User: What is the starting design, and how does it sit on its target?

Model: It is a nanobody against the cytotoxic translational repressor of a toxin-antitoxin stability system from Sulfolobaceae. All structures and outcomes here are computed predictions, not measurements.

User: These are the sequences, each numbered sequentially rather than by an antibody scheme.

Target: MRGLNHYKLFLFKAPQRLRRESDKDYAYKILQLVSINLNLGKPLRYKIYNEGNYKKIHAITDKGLIIVKYVEEKEAIAIVKIRKQIRTRFRYFK

Starting binder: EVQLVESGGGLVQPGGSLRLSCAASGFTLSTKLIAWFRQAPGKEREGVSGIISALRTIYYADSVKGRFTISSDNAKNTVYLQMNSLRPEDTAVYYCARIRSATPVGLSPSTADYWGKGTLVTVSS

This is the structural model for those sequences.
């Protein structure tokens, strides 16, 4: 193990999806919930991936990277890498 | 009532293998983050690996990556930890735990709401 580990995991229930919300609207709502609970910055860019039985969001904030895996209105987990100046190479968890 | 029961610990030589089991009852295992922790003599309890199978999400501590494999059998409501290439520093009591769904986690012991009794793993010549 070489350098600092700045990963956080956050388990939550994915919020209700409103009929008027697009996929992007719903994903952003999830990201806001994660950012508030983990005191992260505003999501700057994000993409949604369909993994079959669950969906995945990859997002960049000014404080780090967020991956969220979720089933709509059910189980969700956020995996967060806090960006910091370190010598150790940044690692991405799946 | 929620219960977690570990088994599979024992004495093994360095380089050997063991498979730990954690049988869960009182809840559906696949929708919760189940984690293995270990506590070596004189040290604090530390996170080893975790799984939430409904989201196909697995975590490993850096010290065990490539040597340990976590998996689940949802039909048996059981989580497994396959431990390969064991080293003397892996000697510890291994605990199975369920992690609270609303808690920011780094697999700290403080994030667990239920614990098993532990199973002892000794790696020695």
């Amino acid at each position: 193990m070489r350098g600092l580990n700045h990963y956080k995991l956050f388990l939550f229930k994915a919020p209700q999806r409103l009929r008027r919300e697009s996929d992007k609207d719903y994903a952003y709502k999830i990201l806001q919930l994660v950012s508030i609970n983990l005191n992260l910055g505003k999501p700057l860019r994000y993409k949604i991936y369909n993994e079959g039985n669950y969906k995945k969001i990859h997002a960049i904030t000014d404080k780090g990277l967020i991956i969220v895996k979720y089933v709509e209105e059910k189980e969700a987990i956020a995996i967060v890498k806090i960006r910091k100046q370190i010598r150790t190479r940044f690692r991405y968890f799946k | 009532e929620v219960q977690l029961v570990e088994s599979g610990g024992g004495l093994v030589q360095p380089g050997g293998s063991l498979r730990l089991s954690c049988a869960a009852s009182g809840f559906t295992l696949s929708t919760k983050l189940i984690a293995w922790f270990r506590q070596a003599p004189g040290k604090e309890r530390e996170g080893v690996s975790g799984i939430i199978s409904a989201l196909r999400t697995i975590y490993y501590a850096d010290s065990v990556k490539g040597r340990f494999t976590i998996s689940s059998d949802n039909a048996k409501n059981t989580v497994y930890l396959q431990m390969n290439s064991l080293r003397p520093e892996d000697t510890a009591v291994y605990y199975c735990a369920r992690i609270r769904s609303a808690t920011p986690v780094g697999l700290s012991p403080s994030t667990a709401d239920y614990w098993g009794k532990g199973t002892l793993v000794t790696v020695s010549s």

Model: In CDR2, Leu55, Arg56 and Thr57 lie against the target's Tyr54, Lys69 and nearby strand residues. In CDR3, Ile99, Ala102 and Pro104 meet the target's Phe10, Leu11 and Leu38. Each variant mutates the best binder so far, called the reference.

User: Ser101 in CDR3 grazes the target's Leu11 and Phe12. Is Ser101 to Pro deleterious to binding?

Model: Yes, it is predicted to be deleterious, and no reliable pose emerges. Proline may constrain the loop just where Ala102 hydrogen-bonds to the target's backbone.

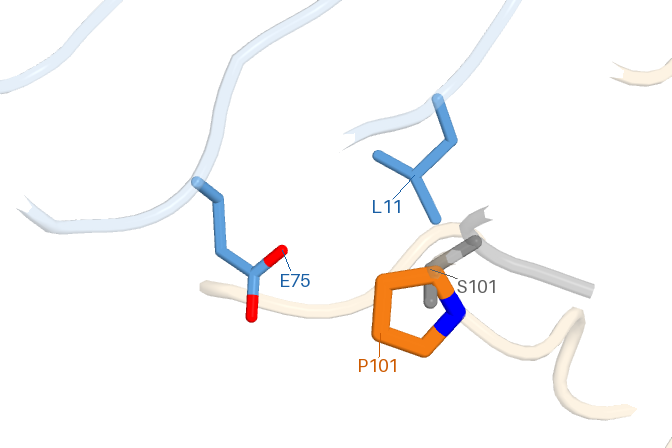
Ser101 to Pro near Leu11 and Glu75, with the old side chain gray, the new one orange and target residues blue. Each close-up shows one of several predicted models, with close polar atoms joined by dashes; only those that persist from model to model count as bonds in the text.

User: Leu55 packs against the target's Tyr54, Lys69, Tyr70, Glu75, Ala76 and Ile77, while Tyr59, also in CDR2, makes no steady contact. Evaluate Leu55 to Ile with Tyr59 to Phe.

Model: It probably underperforms the reference, and its placement is uncertain. Isoleucine branches closer to the backbone and may fit leucine's site poorly, though either mutation could be responsible.

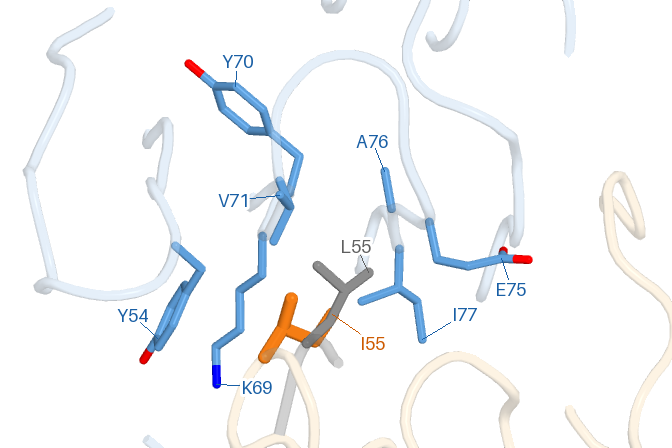
Leu55 to Ile among target residues including Tyr54, Tyr70 and Ile77.

User: Thr57 hydrogen-bonds to the target's Lys69 and rests on its Ile77. Does Thr57 to Leu gain or lose affinity?

Model: It is predicted to lose a great deal, leaving no dependable pose. Leucine is bulkier and lacks a hydroxyl, so it likely makes a poor neighbour for the lysine.

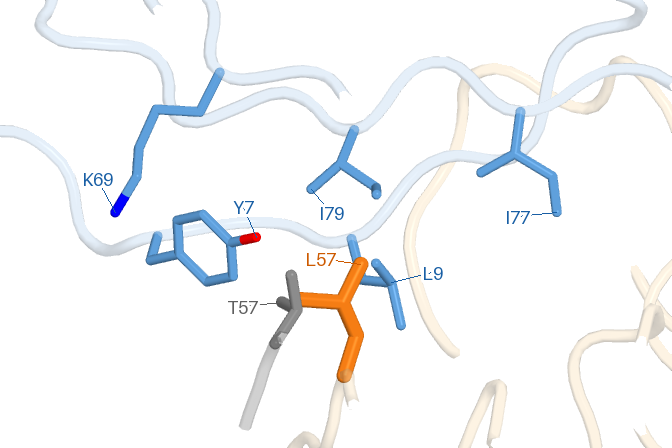
Thr57 to Leu beside the target's Lys69, Ile77 and Ile79.

User: Return to Leu55, nestled among the target's Tyr54, Tyr70 and Ile77. Characterise the outcome of Leu55 to Pro.

Model: Severely impaired binding is predicted, with no settled pose. Proline probably cannot fill the same space and may distort CDR2.

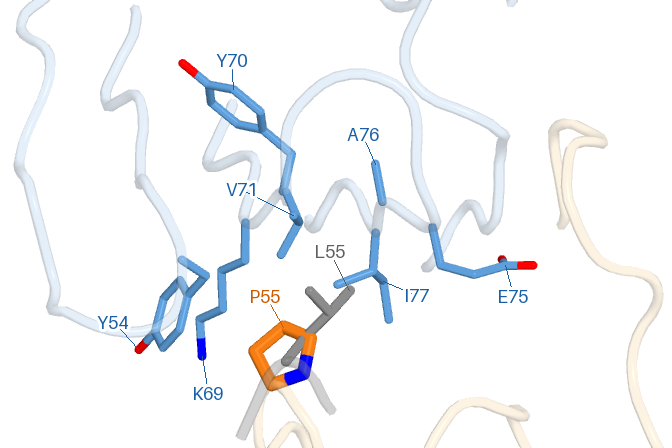
Leu55 to Pro near the target's Tyr54, Lys69 and Ile77.

User: Pro104 touches the target's Phe10 and Leu38. Is Pro104 to Asn deleterious when combined with Leu55 to Pro?

Model: Yes, the pair is predicted to be highly deleterious, again without a trustworthy pose. Pro55 alone already does that, so little can be concluded about Asn104.

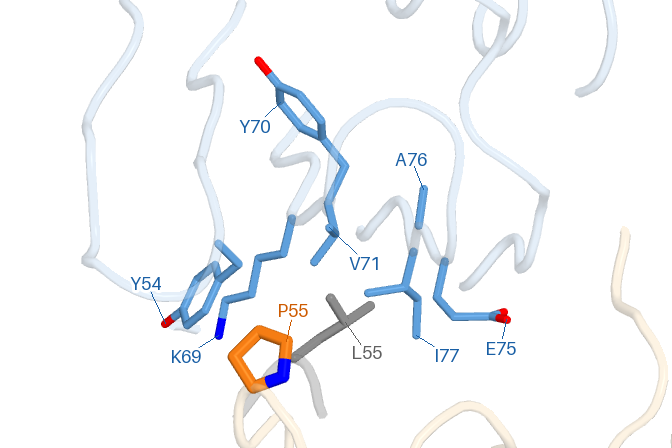
Leu55 to Pro laid onto the earlier design's pose, near the target's Tyr54 and Ile77.

User: Thr31 in CDR1 only brushes the target's Glu75. How does Thr31 to Ser compare?

Model: It probably matches the reference, which stays in place. Serine keeps the same faint contact, suggesting that threonine's methyl group contributes little here.

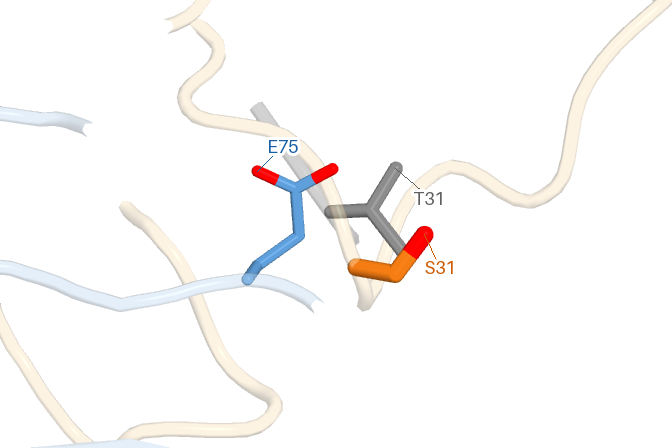
Thr31 to Ser beside the target's Glu75.

User: The binder's Leu33, in CDR1, lightly touches the target's Leu11. Does Leu33 to Ile, together with Leu55 to Ile in its packed site, gain or lose affinity?

Model: It loses heavily in the prediction and cannot be placed with confidence. Both variants containing Ile55 fall behind, which casts suspicion on it, although neither isolates it.

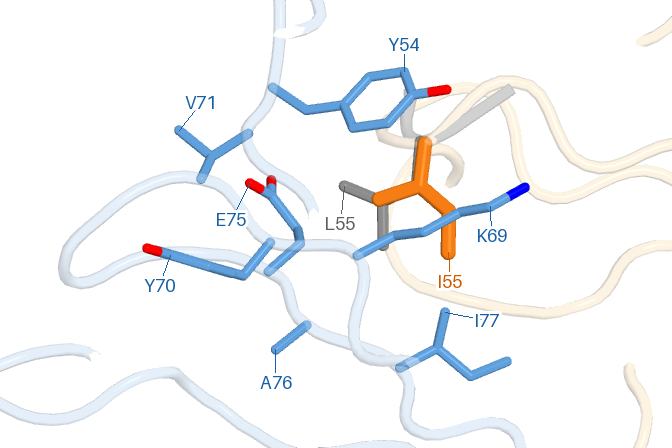
Leu55 to Ile near the target's Lys69, Tyr70 and Ala76.

User: Characterise Pro104 to Leu, where proline meets the target's Phe10 and helical Leu38.

Model: Greatly improved binding is predicted, and this becomes the reference. Leu104 keeps those contacts and also reaches the target's Lys8. Its longer hydrophobic side chain probably covers the patch more fully, and the loop may benefit from a freer backbone.

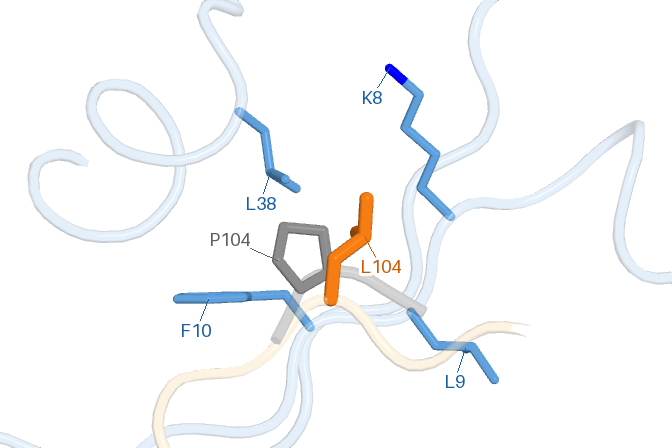
Pro104 to Leu against the target's Lys8, Phe10 and Leu38.

User: In this reference, Lys32 in CDR1 forms a salt bridge with the target's Glu75, and Ile99 packs on its Leu11. Is Lys32 to Tyr with Ile99 to Thr deleterious?

Model: Yes, strongly so in the prediction, and no clear pose remains. Losing the positive charge, the hydrophobic bulk or both could account for it.

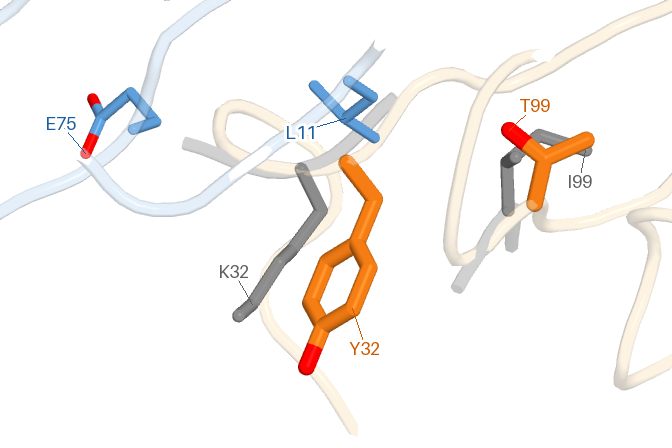
Lys32 to Tyr and Ile99 to Thr, with the target's Glu75 and Leu11.

User: Leu55 still packs in its site and Arg56 lies on the target's Tyr54, both making backbone hydrogen bonds to its Lys69. Evaluate Leu55 to Met with Arg56 to Phe.

Model: It probably underperforms the reference by a wide margin. The pose shifts, although those hydrogen bonds survive and Phe56 still meets the tyrosine. Met55 touches the target's Glu75 but lets go of its Tyr54, Ala76 and Ile77. That thinner packing may be the cost, as may the lost arginine.

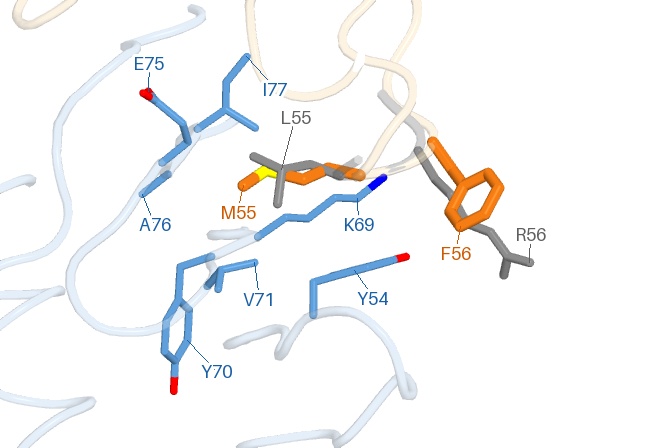
Leu55 to Met and Arg56 to Phe near the target's Tyr54, Lys69 and Ile77.

User: Tyr59 now rests on the target's Leu4 and Leu9. Does Tyr59 to Leu, with Leu55 to Phe at the CDR2 packing site, gain or lose affinity?

Model: It loses predicted affinity. Phe55 retains leucine's contacts and adds others, while Leu59 touches only the target's Leu9. The pose moves: Leu104 gains a backbone hydrogen bond to that residue, but Thr57 leaves the target's Ile77, and Ile99 and Thr103 leave its Leu11. The larger ring may fit only at its neighbours' expense, though Leu59 could contribute.

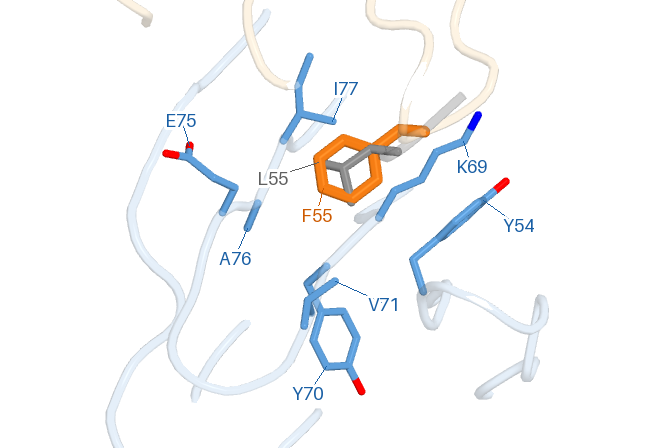
Leu55 to Phe among target residues including Tyr54, Glu75 and Ile77.

User: Characterise Tyr59 to Pro with Leu104 to Phe. The tyrosine covers the target's Leu4 and Leu9, and the leucine its Lys8, Phe10 and Leu38.

Model: Impaired binding is predicted. Pro59 keeps only the target's Leu9. Phe104 leaves the target's Lys8 and spreads onto its Phe12, Leu33, Val34 and Asn37. Backbone bonding to the target's Leu11 passes from Ala102 and Thr103 to Phe104 and Val105, and the binder's Leu33 loses its contact. This slipped pairing, or proline's strain on CDR2, may outweigh the wider packing.

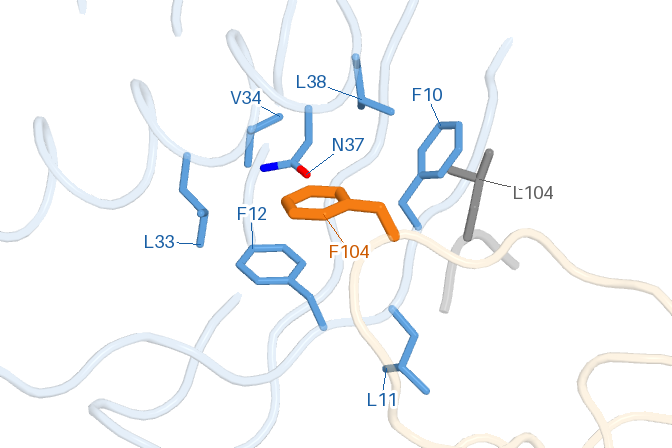
Leu104 to Phe near the target's Phe10, Phe12 and Leu38, with the old binder laid onto the new pose.

User: Ile52 in CDR2 skims the target's Leu11, Glu75 and Ile77, and Thr57 bonds to its Lys69. Is Ile52 to Val with Thr57 to Ile deleterious?

Model: Yes, the predicted damage is large and the pose is unresolved. Like leucine earlier, isoleucine removes the hydroxyl at 57, a plausible shared cause, though Val52 may also matter.

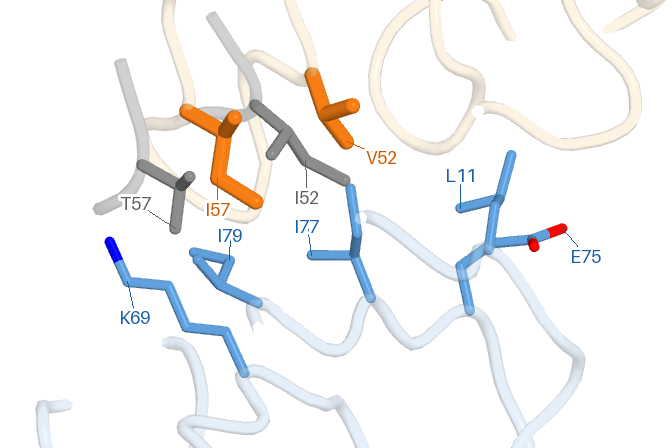
Ile52 to Val and Thr57 to Ile near the target's Leu11, Lys69 and Ile77.

User: The binder's Leu33 packs on the target's Leu11, and Ala102 pairs with that residue's backbone. Evaluate Leu33 to Val with Ala102 to Gly.

Model: It probably outperforms the reference, and it takes its place. Both contacts persist, so they do not explain the gain. Smaller residues might let the loops settle more comfortably, but neither mutation is tested alone.

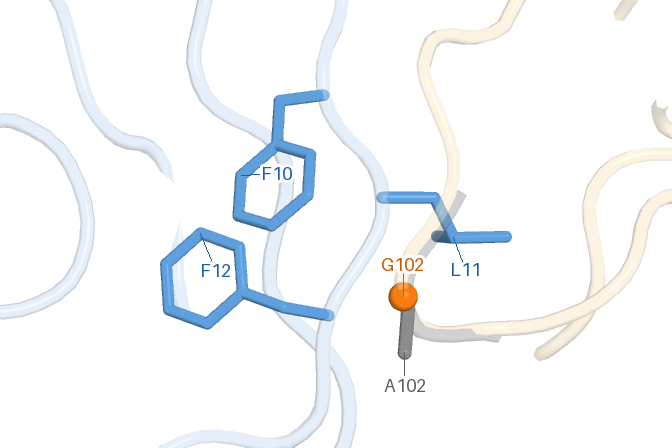
Ala102 to Gly beside the target's Phe10, Leu11 and Phe12.

User: Thr31 now packs on the target's Glu75, and Leu107 in CDR3 on its Leu4. Does Thr31 to Ile with Leu107 to Ile gain or lose affinity?

Model: It is expected to lose affinity. The pose shifts, Ile31 scarcely reaches the glutamate, and Ile107 moves to the target's Leu9. Since serine is tolerated at 31, a small polar residue may suit that acidic neighbour better, but the two effects cannot be separated.

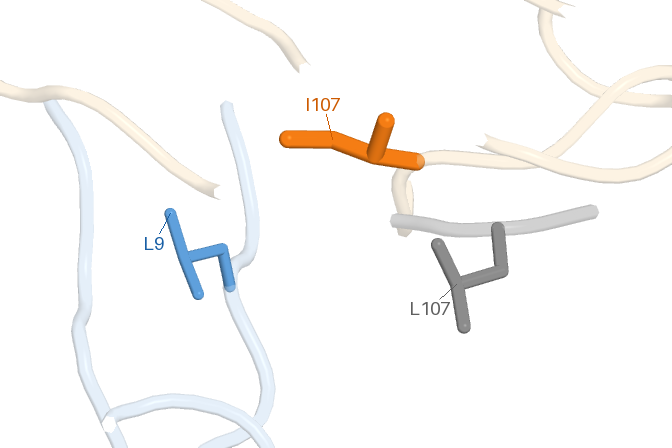
Leu107 to Ile near the target's Leu9, with the old binder laid onto the new pose.

User: Ala54 in CDR2 makes glancing contact with the target's Tyr54 and Glu75. Characterise Ala54 to Ser together with Leu107 to Tyr, replacing the leucine on the target's Leu4.

Model: Improved binding is predicted, making this the reference. Ser54 hydrogen-bonds to the target's Glu75, Tyr107 has no steady contact, and Ser101 gains a hydrogen bond to the backbone of the target's Lys13. The added bonds plausibly help, although an indirect role for Tyr107 remains possible.

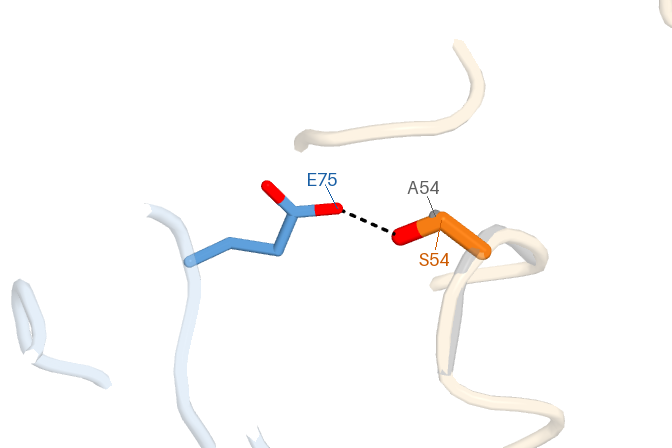
Ala54 to Ser beside the target's Glu75.

User: Which design is best overall?

Model: That last variant, which carries Leu33 to Val, Ala54 to Ser, Ala102 to Gly, Pro104 to Leu and Leu107 to Tyr. It is predicted to bind far better than the start, with a confidently modelled interface.

Final binder: EVQLVESGGGLVQPGGSLRLSCAASGFTLSTKVIAWFRQAPGKEREGVSGIISSLRTIYYADSVKGRFTISSDNAKNTVYLQMNSLRPEDTAVYYCARIRSGTLVGYSPSTADYWGKGTLVTVSS

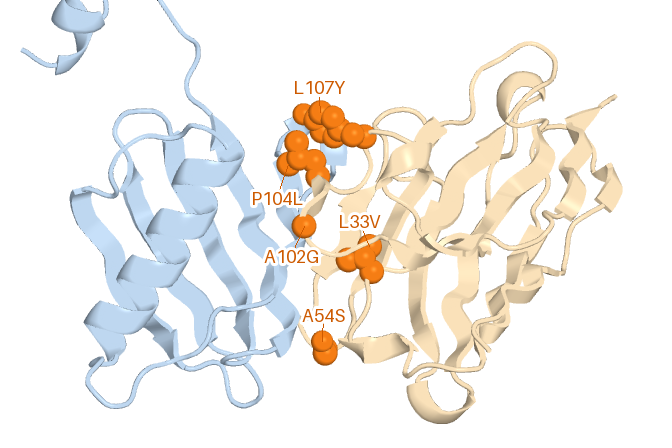
The final complex, with the target pale blue, the binder pale orange and side chains that differ from the start as orange spheres.

User: What does this target want from a binder?

Model: In CDR2, the predictions favor leucine at 55, packed among the target's Tyr54, Tyr70 and Ile77, and a small hydroxyl-bearing residue at 57 for its Lys69. The best design also keeps Arg56 and Tyr59, and offers Ser54 to the target's Glu75.

In CDR3, they favor backbone pairing of Gly102 and Thr103 with the target's Leu11, and of Val105 with its Leu9. Val33 and Ile99 add hydrophobic packing on the target's Leu11. Leucine at 104, covering the target's Lys8, Phe10 and Leu38, is the clearest single gain.

They disfavor proline at 55 or 101 and larger hydrophobic residues at 57. On evidence from paired mutations only, they also disfavor other replacements for Leu55, and extra aromatic bulk that comes with disturbed backbone pairing.